Client: My target is a Nif11-like leader peptide domain protein from an unclassified Synechococcus, possibly just one domain of it: MPPLSSSATLKSFLKAILENPDLQKAMQEEISTEQLVEIAAKHGYQLTVDEVNANPLWQAGGFKHLL

My starting nanobody, numbered sequentially along the chain, is: EVQLVESGGGLVQPGGSLRLSCAASGRTSRILAMAWFRQAPGQEREFVAGINEIYDKPLYADSVRGRFTNSRDNSKNTLYLQMNSLRAEDTAVYYCAALIKIRGRSSSSGFFRFYWGQGTLVTVSS

Modelled complex:
């Protein structure tokens, strides 16, 4: 499986969470960024903590109410 | 504490329309994605429509594409599902769900969690 860029990989992982019940169940409790990376790896998404923390989707995410 | 509250369900005739709302509340949380799911009696919950980040286009299940439209109100932290041309097979409990990043003081201290709403019943029947 070819690696995606960190932004593209995180975006694909976020889409997979919406579509995959196993991923949703894995996040029923609060999980750390380290745990998120481990869960992603189990489902074929290669991420690092630094990539998640630096990713614009994380920093720009959410609705206006949260600004 | 994050809460998702759905509303707008009800009884409608085939060909009719309904608009569902999902209001998200919670201090210092960030919503990374929101979506609608549905579950008909005796079936597994299925994805219907979702929005991933403010700048991505909505995603739709093939069964609803062209009939359902996601939208959101930037000022109210609310996700809407406009359902048009409703069919009997659209009868289900509709759930709002969200992937939320819970506050952190550094890049490594935040938490993620997937939340579900309580559901709102949509019945499409003559």
């Amino acid at each position: 499986m070819p690696p995606l860029s960190s932004s593209a990989t995180l975006k694909s992982f976020l889409k997979a969470i919406l579509e995959n019940p196993d991923l949703q169940k894995a996040m029923q409790e609060e999980i750390s960024t380290e745990q998120l990376v481990e869960i992603a790896a189990k489902h074929g998404y290669q991420l690092t903590v630094d990539e998640v923390n630096a990713n614009p989707l994380w920093q720009a995410g959410g609705f206006k109410h949260l600004l | 504490e994050v809460q998702l509250v759905e509303s707008g369900g009800g009884l409608v005739q085939p060909g009719g329309s309904l608009r569902l709302s999902c209001a998200a509340s919670g201090r210092t949380s960030r919503i990374l994605a929101m979506a609608w799911f549905r579950q008909a009696p005796g079936q597994e919950r299925e994805f219907v429509a979702g929005i991933n980040e403010i700048y991505d286009k909505p995603l739709y299940a093939d069964s609803v594409r062209g009939r359902f439209t996601n939208s959101r109100d930037n000022s109210k932290n609310t996700l809407y599902l406009q359902m048009n041309s409703l069919r009997a097979e659209d009868t289900a409990v509709y759930y709002c769900a969200a992937l939320i990043k819970i506050r952190g003081r550094s890049s490594s201290s935040g938490f993620f969690r997937f939340y579900w709403g309580q559901g709102t019943l949509v019945t499409v029947s003559s």

Consultant: Every structure and binding outcome here is computed, and none is measured.

Client: What happens to binding if the starting design takes F111Q and F114Y?

Consultant: It likely falls sharply. Both edits are in CDR3, where Phe111 rests against target Glu30 and Ile31, while Phe114 meets target Ile17, Gln24 and Met27 and shares a backbone hydrogen bond with Met27. The candidate has no reliable predicted pose. Added polarity at these contacts may be costly, but I cannot separate the edits.

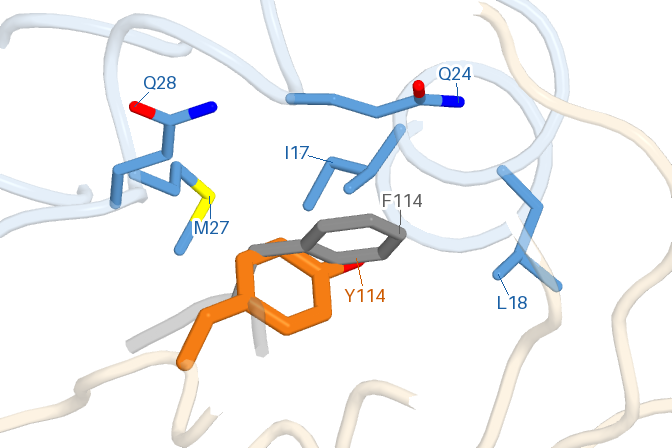
F114Y is shown near target Ile17, Gln24 and Met27, with the old side chain gray, the new one orange and target residues blue. Throughout, dashed lines are the polar contacts of just the one model drawn; a bond that most other predictions lack is treated as absent in the text.

Client: Do E53I and D56Q in CDR2 reduce affinity?

Consultant: Yes, they are predicted to reduce it. Binder Glu53 only grazes target Leu57, whereas isoleucine contacts Leu57 and His65. Binder Gln56 just reaches target Leu67. However, the pose shifts, separating binder Ile31 from target Phe63 and binder Lys101 from target Trp58. The local gain may not repay that rearrangement.

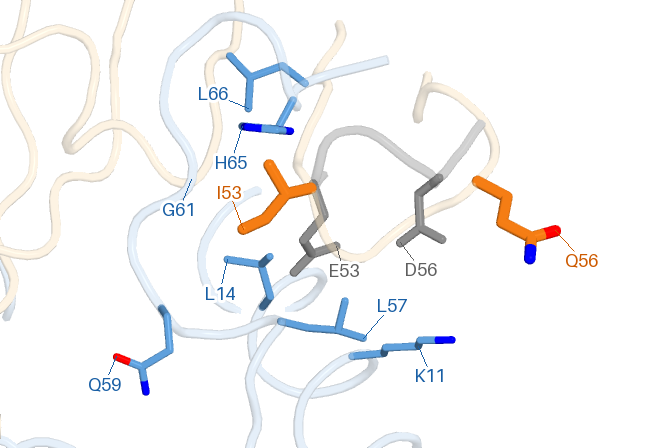
E53I and D56Q are shown with target Leu57, His65 and Leu66.

Client: Are S29R, S107N and R113Y together enhancing, neutral or detrimental?

Consultant: Detrimental, by prediction. In CDR1, Arg29 puts a positive charge near target Lys64. In CDR3, Tyr113 keeps the arginine's contacts with target Gln28, Glu29 and Glu30 but loses its hydrogen bond to the Gln28 backbone, while Asn107 only brushes target Asn53. The pose also moves. Both charge repulsion and removing a cation beside glutamates could contribute.

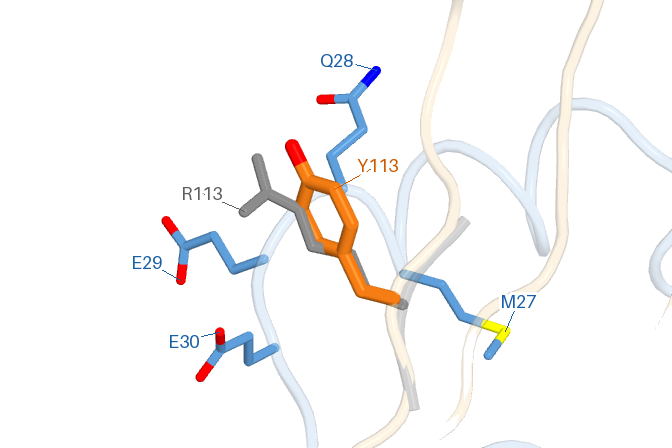
R113Y is shown beside target Gln28, Glu29 and Glu30.

Client: Does combining K101Y, G104S and F114L in CDR3 improve binding, or is it a liability?

Consultant: It's a predicted liability. Binder Tyr101 keeps the contact with target Trp58 and adds a hydrogen bond to Asn53, while binder Ser104 stays off the target. The smaller Leu114 holds target Gln24 and Met27 but loses Ile17. In the shifted pose, binder Ala33 leaves target Leu18, and binder Glu1 approaches the like-charged target Glu30. No edit can be blamed individually.

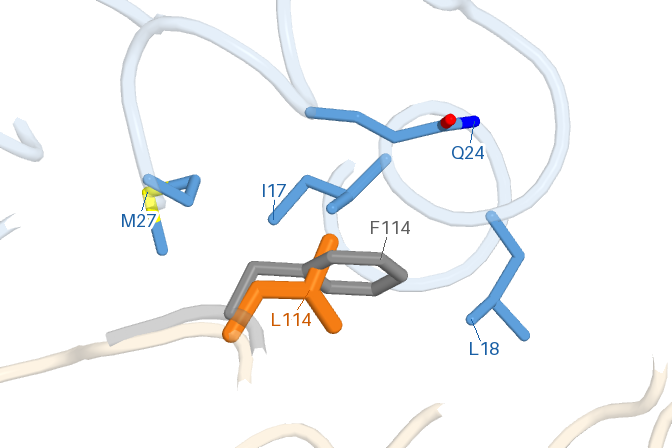
F114L is shown with target Ile17, Gln24 and Met27.

Client: How do S29D, S107D and G110L change affinity?

Consultant: They probably lower it. Binder Asp29 gains a backbone hydrogen bond with target Gly62, Leu110 in CDR3 bonds through its backbone to target Thr33, and Asp107 finds no lasting partner. The pose shifts, and binder Ile31 loses target Phe63. The new bonds do not explain the decline, though the move might.

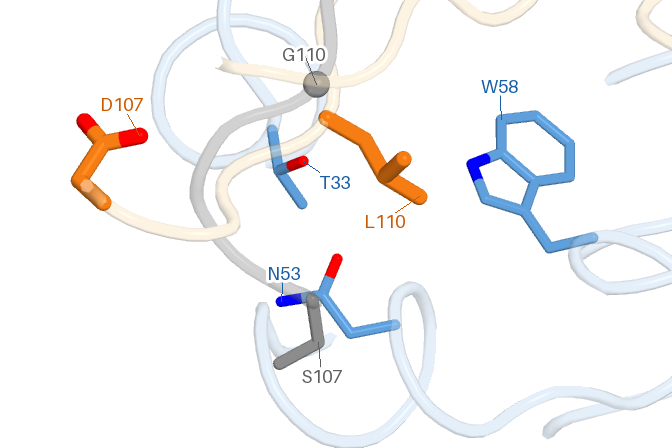
G110L and S107D are shown with target Thr33, Asn53 and Trp58.

Client: Is the candidate with F112H and F114L an improvement or a regression?

Consultant: A predicted regression. In CDR3, Phe112 nestles among target Ile31, Thr33, Leu36 and Trp58. Histidine keeps the backbone pairing with Ile31 and adds hydrogen bonds to that backbone and Trp58, but loses the close packing against Ile31. Binder Leu114 again gives up target Ile17, and framework Trp116 leaves target Gln24. Polar bonds may be poor compensation in this largely greasy site.

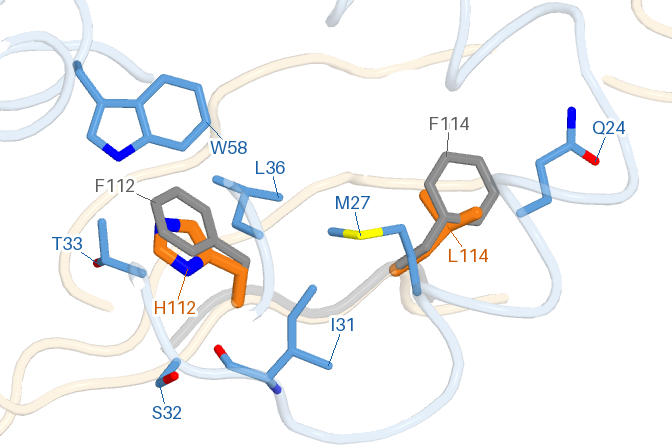
F112H and F114L are shown with target Met27, Ile31, Leu36 and Trp58.

Client: What happens to binding with S29A and G110F?

Consultant: It likely stays put, so the starting design remains the running best. Binder Ala29 gains a hydrogen bond from its backbone to target His65. Binder Phe110, like the glycine, only skims target Ile31, Ser32 and Thr33. A large ring presumably adds little when so little of it meets the target.

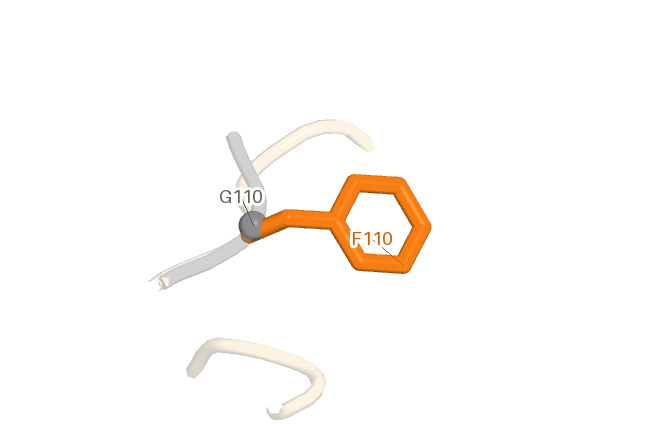
G110F is shown with no target residue close enough to draw.

Client: Do Y55Q, K101W and R113Y reduce affinity?

Consultant: Yes, the predicted drop is large. In the running best, CDR2's Tyr55 grazes target Ala60, Lys101 touches target Trp58, and Arg113 bonds to the target's Gln28 backbone. The candidate yields no dependable pose to compare. R113Y now appears in another weaker design, which is suggestive, although it is never tested alone.

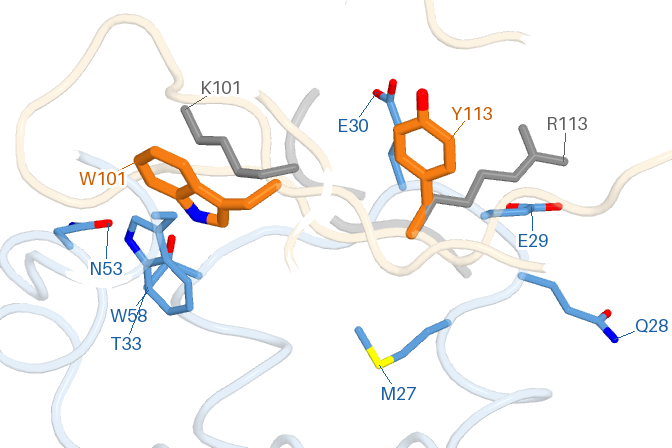
R113Y and K101W are shown with target Gln28, Glu29, Glu30 and Trp58.

Client: How would you classify A33I with K57E: enhancing, neutral or detrimental?

Consultant: Enhancing, in the predictions, and this becomes the running best. In CDR1, Ala33 reaches only target Leu18, while isoleucine spans Leu14, Ile17 and Leu18 on the same helix. Binder Ile54 also gains target Leu14, though Lys101 leaves target Trp58. Covering this hydrophobic face plausibly helps. Glu57 in CDR2 has no steady contact, but its reversed charge could still matter near the target's lysines.

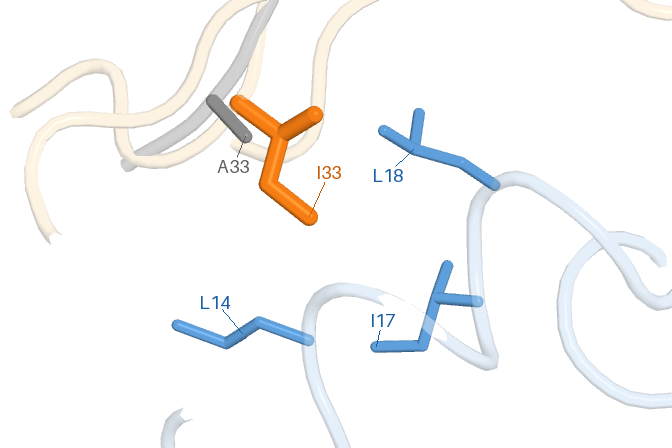
A33I is shown with target Leu14, Ile17 and Leu18.

Client: On that background, do R30I, Y55D and S108G improve binding, or are they a liability?

Consultant: Neither; they are predicted to be neutral. In CDR1, Arg30 bonds to the backbone of target Leu57 and Ala60, whereas isoleucine leans on Trp58. Binder Asp55 draws closer to target Lys11, Gly108 loses the serine's faint touch on target Asn53, and Phe111 leaves target Ile31. Gains and losses seem to balance.

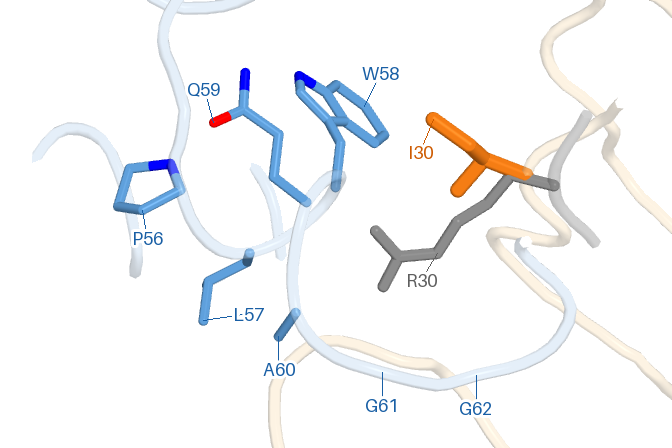
R30I is shown beside target Leu57, Trp58 and Ala60.

Client: How do S29A and I54F change affinity?

Consultant: They probably leave it unchanged. In CDR2, Phe54 keeps the isoleucine's contacts with target Leu10's neighbours Leu14 and Leu57, and reaches Leu10 itself. Binder Ala29 again bonds through its backbone to target His65, and binder Arg27 forms a salt bridge with target Glu30. These additions bring no evident benefit, so isoleucine may already cover the patch adequately.

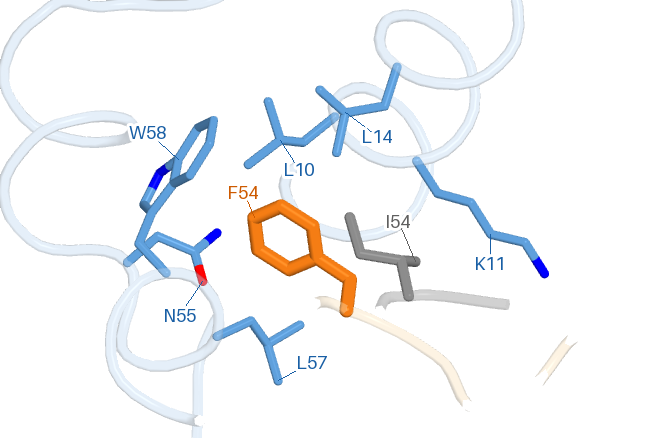
I54F is shown with target Leu10, Leu14 and Leu57.

Client: Is I54F with Y55D an improvement or a regression over the running best?

Consultant: Neither; it is predicted to perform on par. Binder Phe54 now extends to target Leu10, Lys11 and Trp58 as well as Leu14 and Leu57. Binder Asp55 has no stable contact, and Phe111 loses target Ile31. The larger ring again seems tolerated without being rewarded.

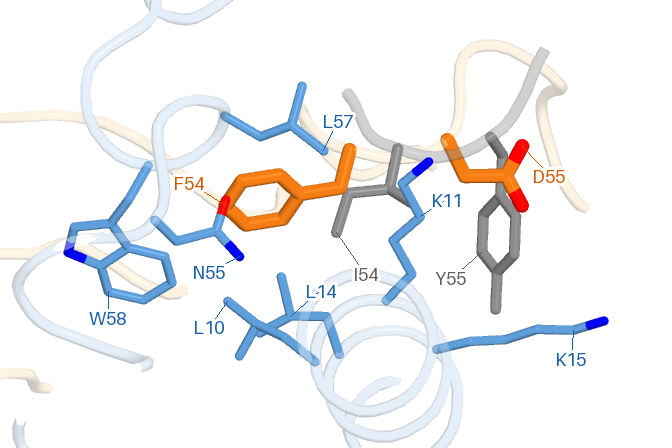
I54F and Y55D are shown with target Leu10, Lys11, Leu14 and Trp58.

Client: What happens to binding with Y55F and F114W?

Consultant: It likely goes down a long way. Binder residue 55 moves from the edge of target Lys11 onto Leu14, Lys15 and Leu18 as the pose shifts. Binder Trp114 keeps target Met27 but loses Ile17, Gln24 and the backbone-to-backbone pairing, and Arg113 loses its bond to target Gln28. Tryptophan may be too bulky here, although Y55F could share the blame.

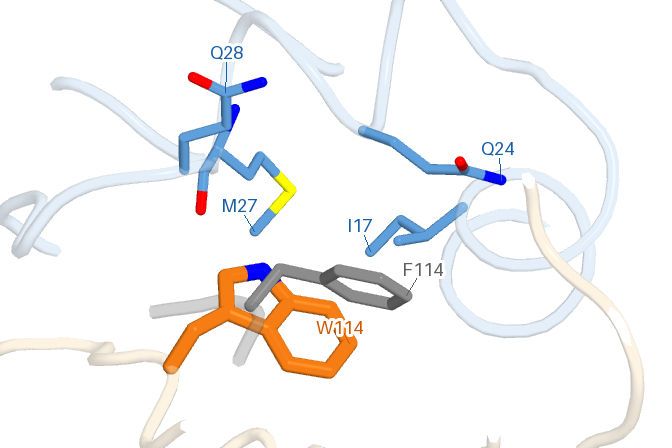
F114W is shown with target Ile17, Gln24 and Met27.

Client: Do N52L, S109R and F114L reduce affinity?

Consultant: No, they are predicted to raise it, making this the running best. In CDR2, Asn52 has no steady partner, but leucine lies against target Leu14 and Lys15, and binder Glu57 gains a salt bridge with Lys15. Arg109 in CDR3 stays clear of the target. Leu114 loses target Ile17 but preserves Gln24 and the Met27 backbone pairing. Since F114L also appears in weaker candidates, I suspect the CDR2 contacts drive the gain, though nothing isolates them.

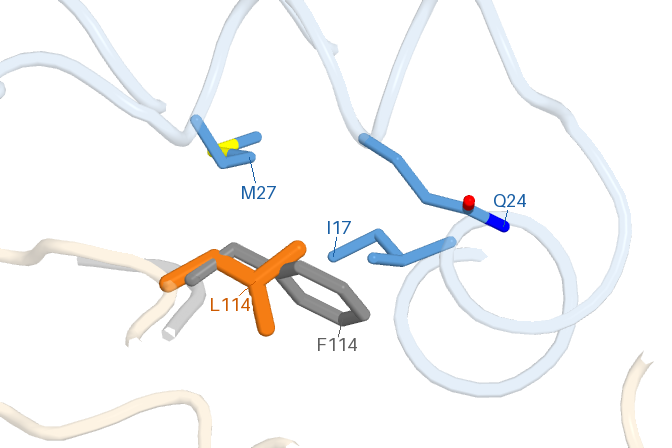
F114L is shown near target Ile17, Gln24 and Met27.

Client: With those edits kept, are R30V, Y55D and F112Y enhancing, neutral or detrimental?

Consultant: Neutral, as modelled. Binder Val30 settles against target Trp58 and His65, which the arginine only brushes, and Asp55 adds a salt bridge to target Lys11. Binder Tyr112 retains target Thr33, Leu36 and the Ile31 backbone bond, but loses Val52. The new salt bridge may be too exposed to add much.

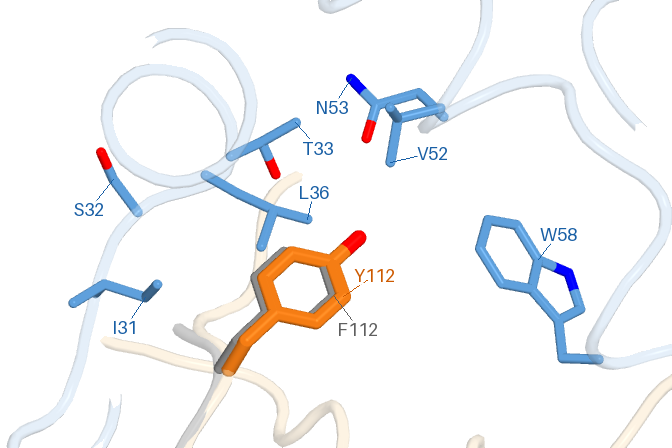
F112Y is shown with target Ile31, Thr33, Leu36 and Val52.

Client: Do R30Q and D56T improve binding, or are they a liability?

Consultant: Neither; predicted binding holds level. Binder Gln30 contacts target Trp58 and bonds to its backbone, while Thr56 remains unengaged. Binder Glu57 loses its salt bridges to target Lys11 and Lys15, as binder Leu52 gains target Leu18 and Ile54 gains target Leu10. Those bridges therefore appear replaceable.

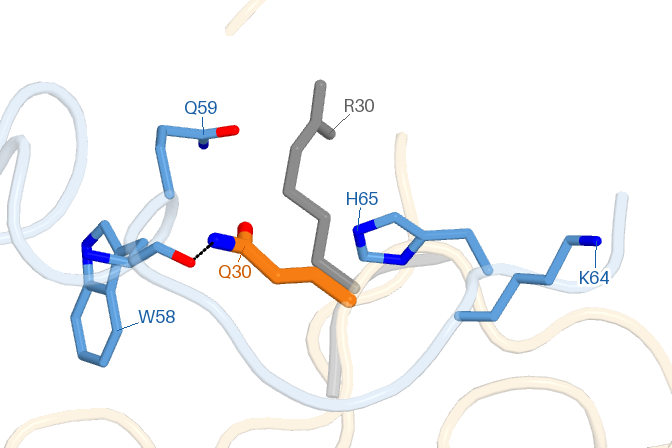
R30Q is shown with target Trp58, Lys64 and His65.

Client: How do E53G and F112Y change affinity?

Consultant: They probably leave it as it is. Binder Glu53 has no steady contact in the running best, and glycine only skirts target Leu57, Trp58 and Leu66. Binder Tyr112 again trades away target Val52 but keeps its backbone bond and lies against target Ile31, Thr33 and Leu36. The site seems to accept the added hydroxyl.

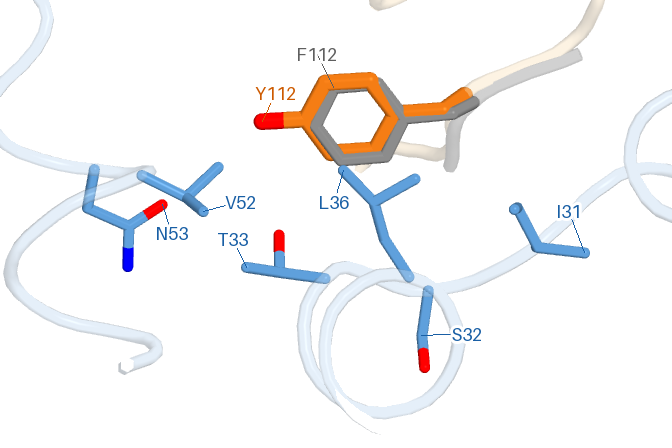
F112Y is shown beside target Ile31, Thr33 and Leu36.

Client: Is G26Q with L99R an improvement or a regression?

Consultant: A large predicted regression. In CDR1, Gln26 loses the glycine's slight touch on target Leu67. In CDR3, Leu99 sits at the fringe of target Leu14 and Ile17, whereas arginine reaches Met27 and bonds to the Gln28 backbone. The pose shifts, framework Phe37 loses target Leu18, and Arg113 loses its own Gln28 bond. A charge beside the hydrophobic face may be disruptive, though G26Q could contribute.

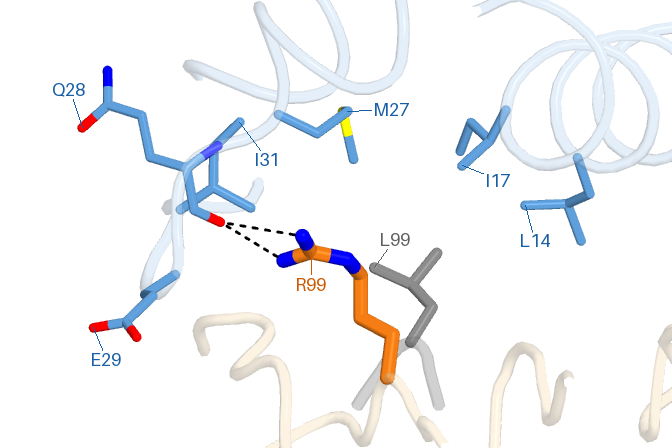
L99R is shown with target Leu14, Ile17, Met27 and Gln28.

Client: Which design is best overall, and what does this target want?

Consultant: The best carries A33I, N52L, K57E, S109R and F114L. Its predicted binding is far better than the start's, with moderate confidence in the interface. Its sequence is: EVQLVESGGGLVQPGGSLRLSCAASGRTSRILIMAWFRQAPGQEREFVAGILEIYDEPLYADSVRGRFTNSRDNSKNTLYLQMNSLRAEDTAVYYCAALIKIRGRSSSRGFFRLYWGQGTLVTVSS

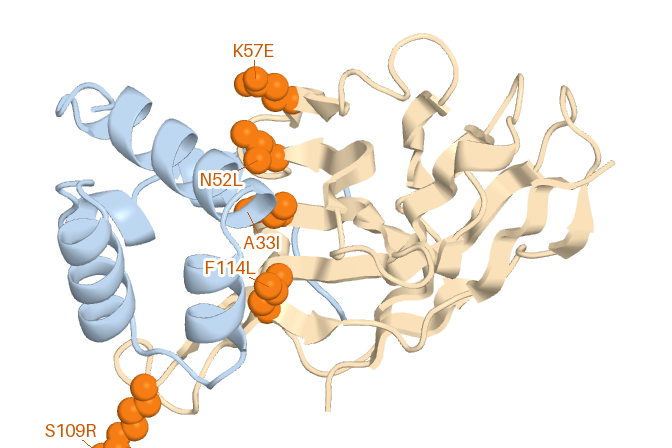
The final complex is shown with the target pale blue, the binder pale orange and the side chains that differ from the start as orange spheres.

Consultant: The predictions favor hydrophobic cover for target Leu14 and Leu18, supplied by binder Ile33, Leu52 and Ile54 with framework Phe37 and Phe47. Binder Glu57 complements target Lys11 and Lys15, though its salt bridges seem optional, and binder Ile31 rests on target Phe63.

In CDR3, they favor keeping Phe111 by target Glu30, phenylalanine or tyrosine at 112, arginine at 113, and leucine or phenylalanine at 114. This stretch hydrogen-bonds to the backbone of target Met27, Gln28 and Ile31. Binder positions 30 and 55 tolerate some variety, but extra contacts there bring no clear predicted gain.

The predictions argue against tyrosine or tryptophan at binder positions 101 and 114, histidine at 112, tyrosine at 113, and arginine at 29 or 99, although each comes bundled with other edits. Above all, they favor filling out the hydrophobic interface while preserving the pose, since every candidate that shifts it fares worse.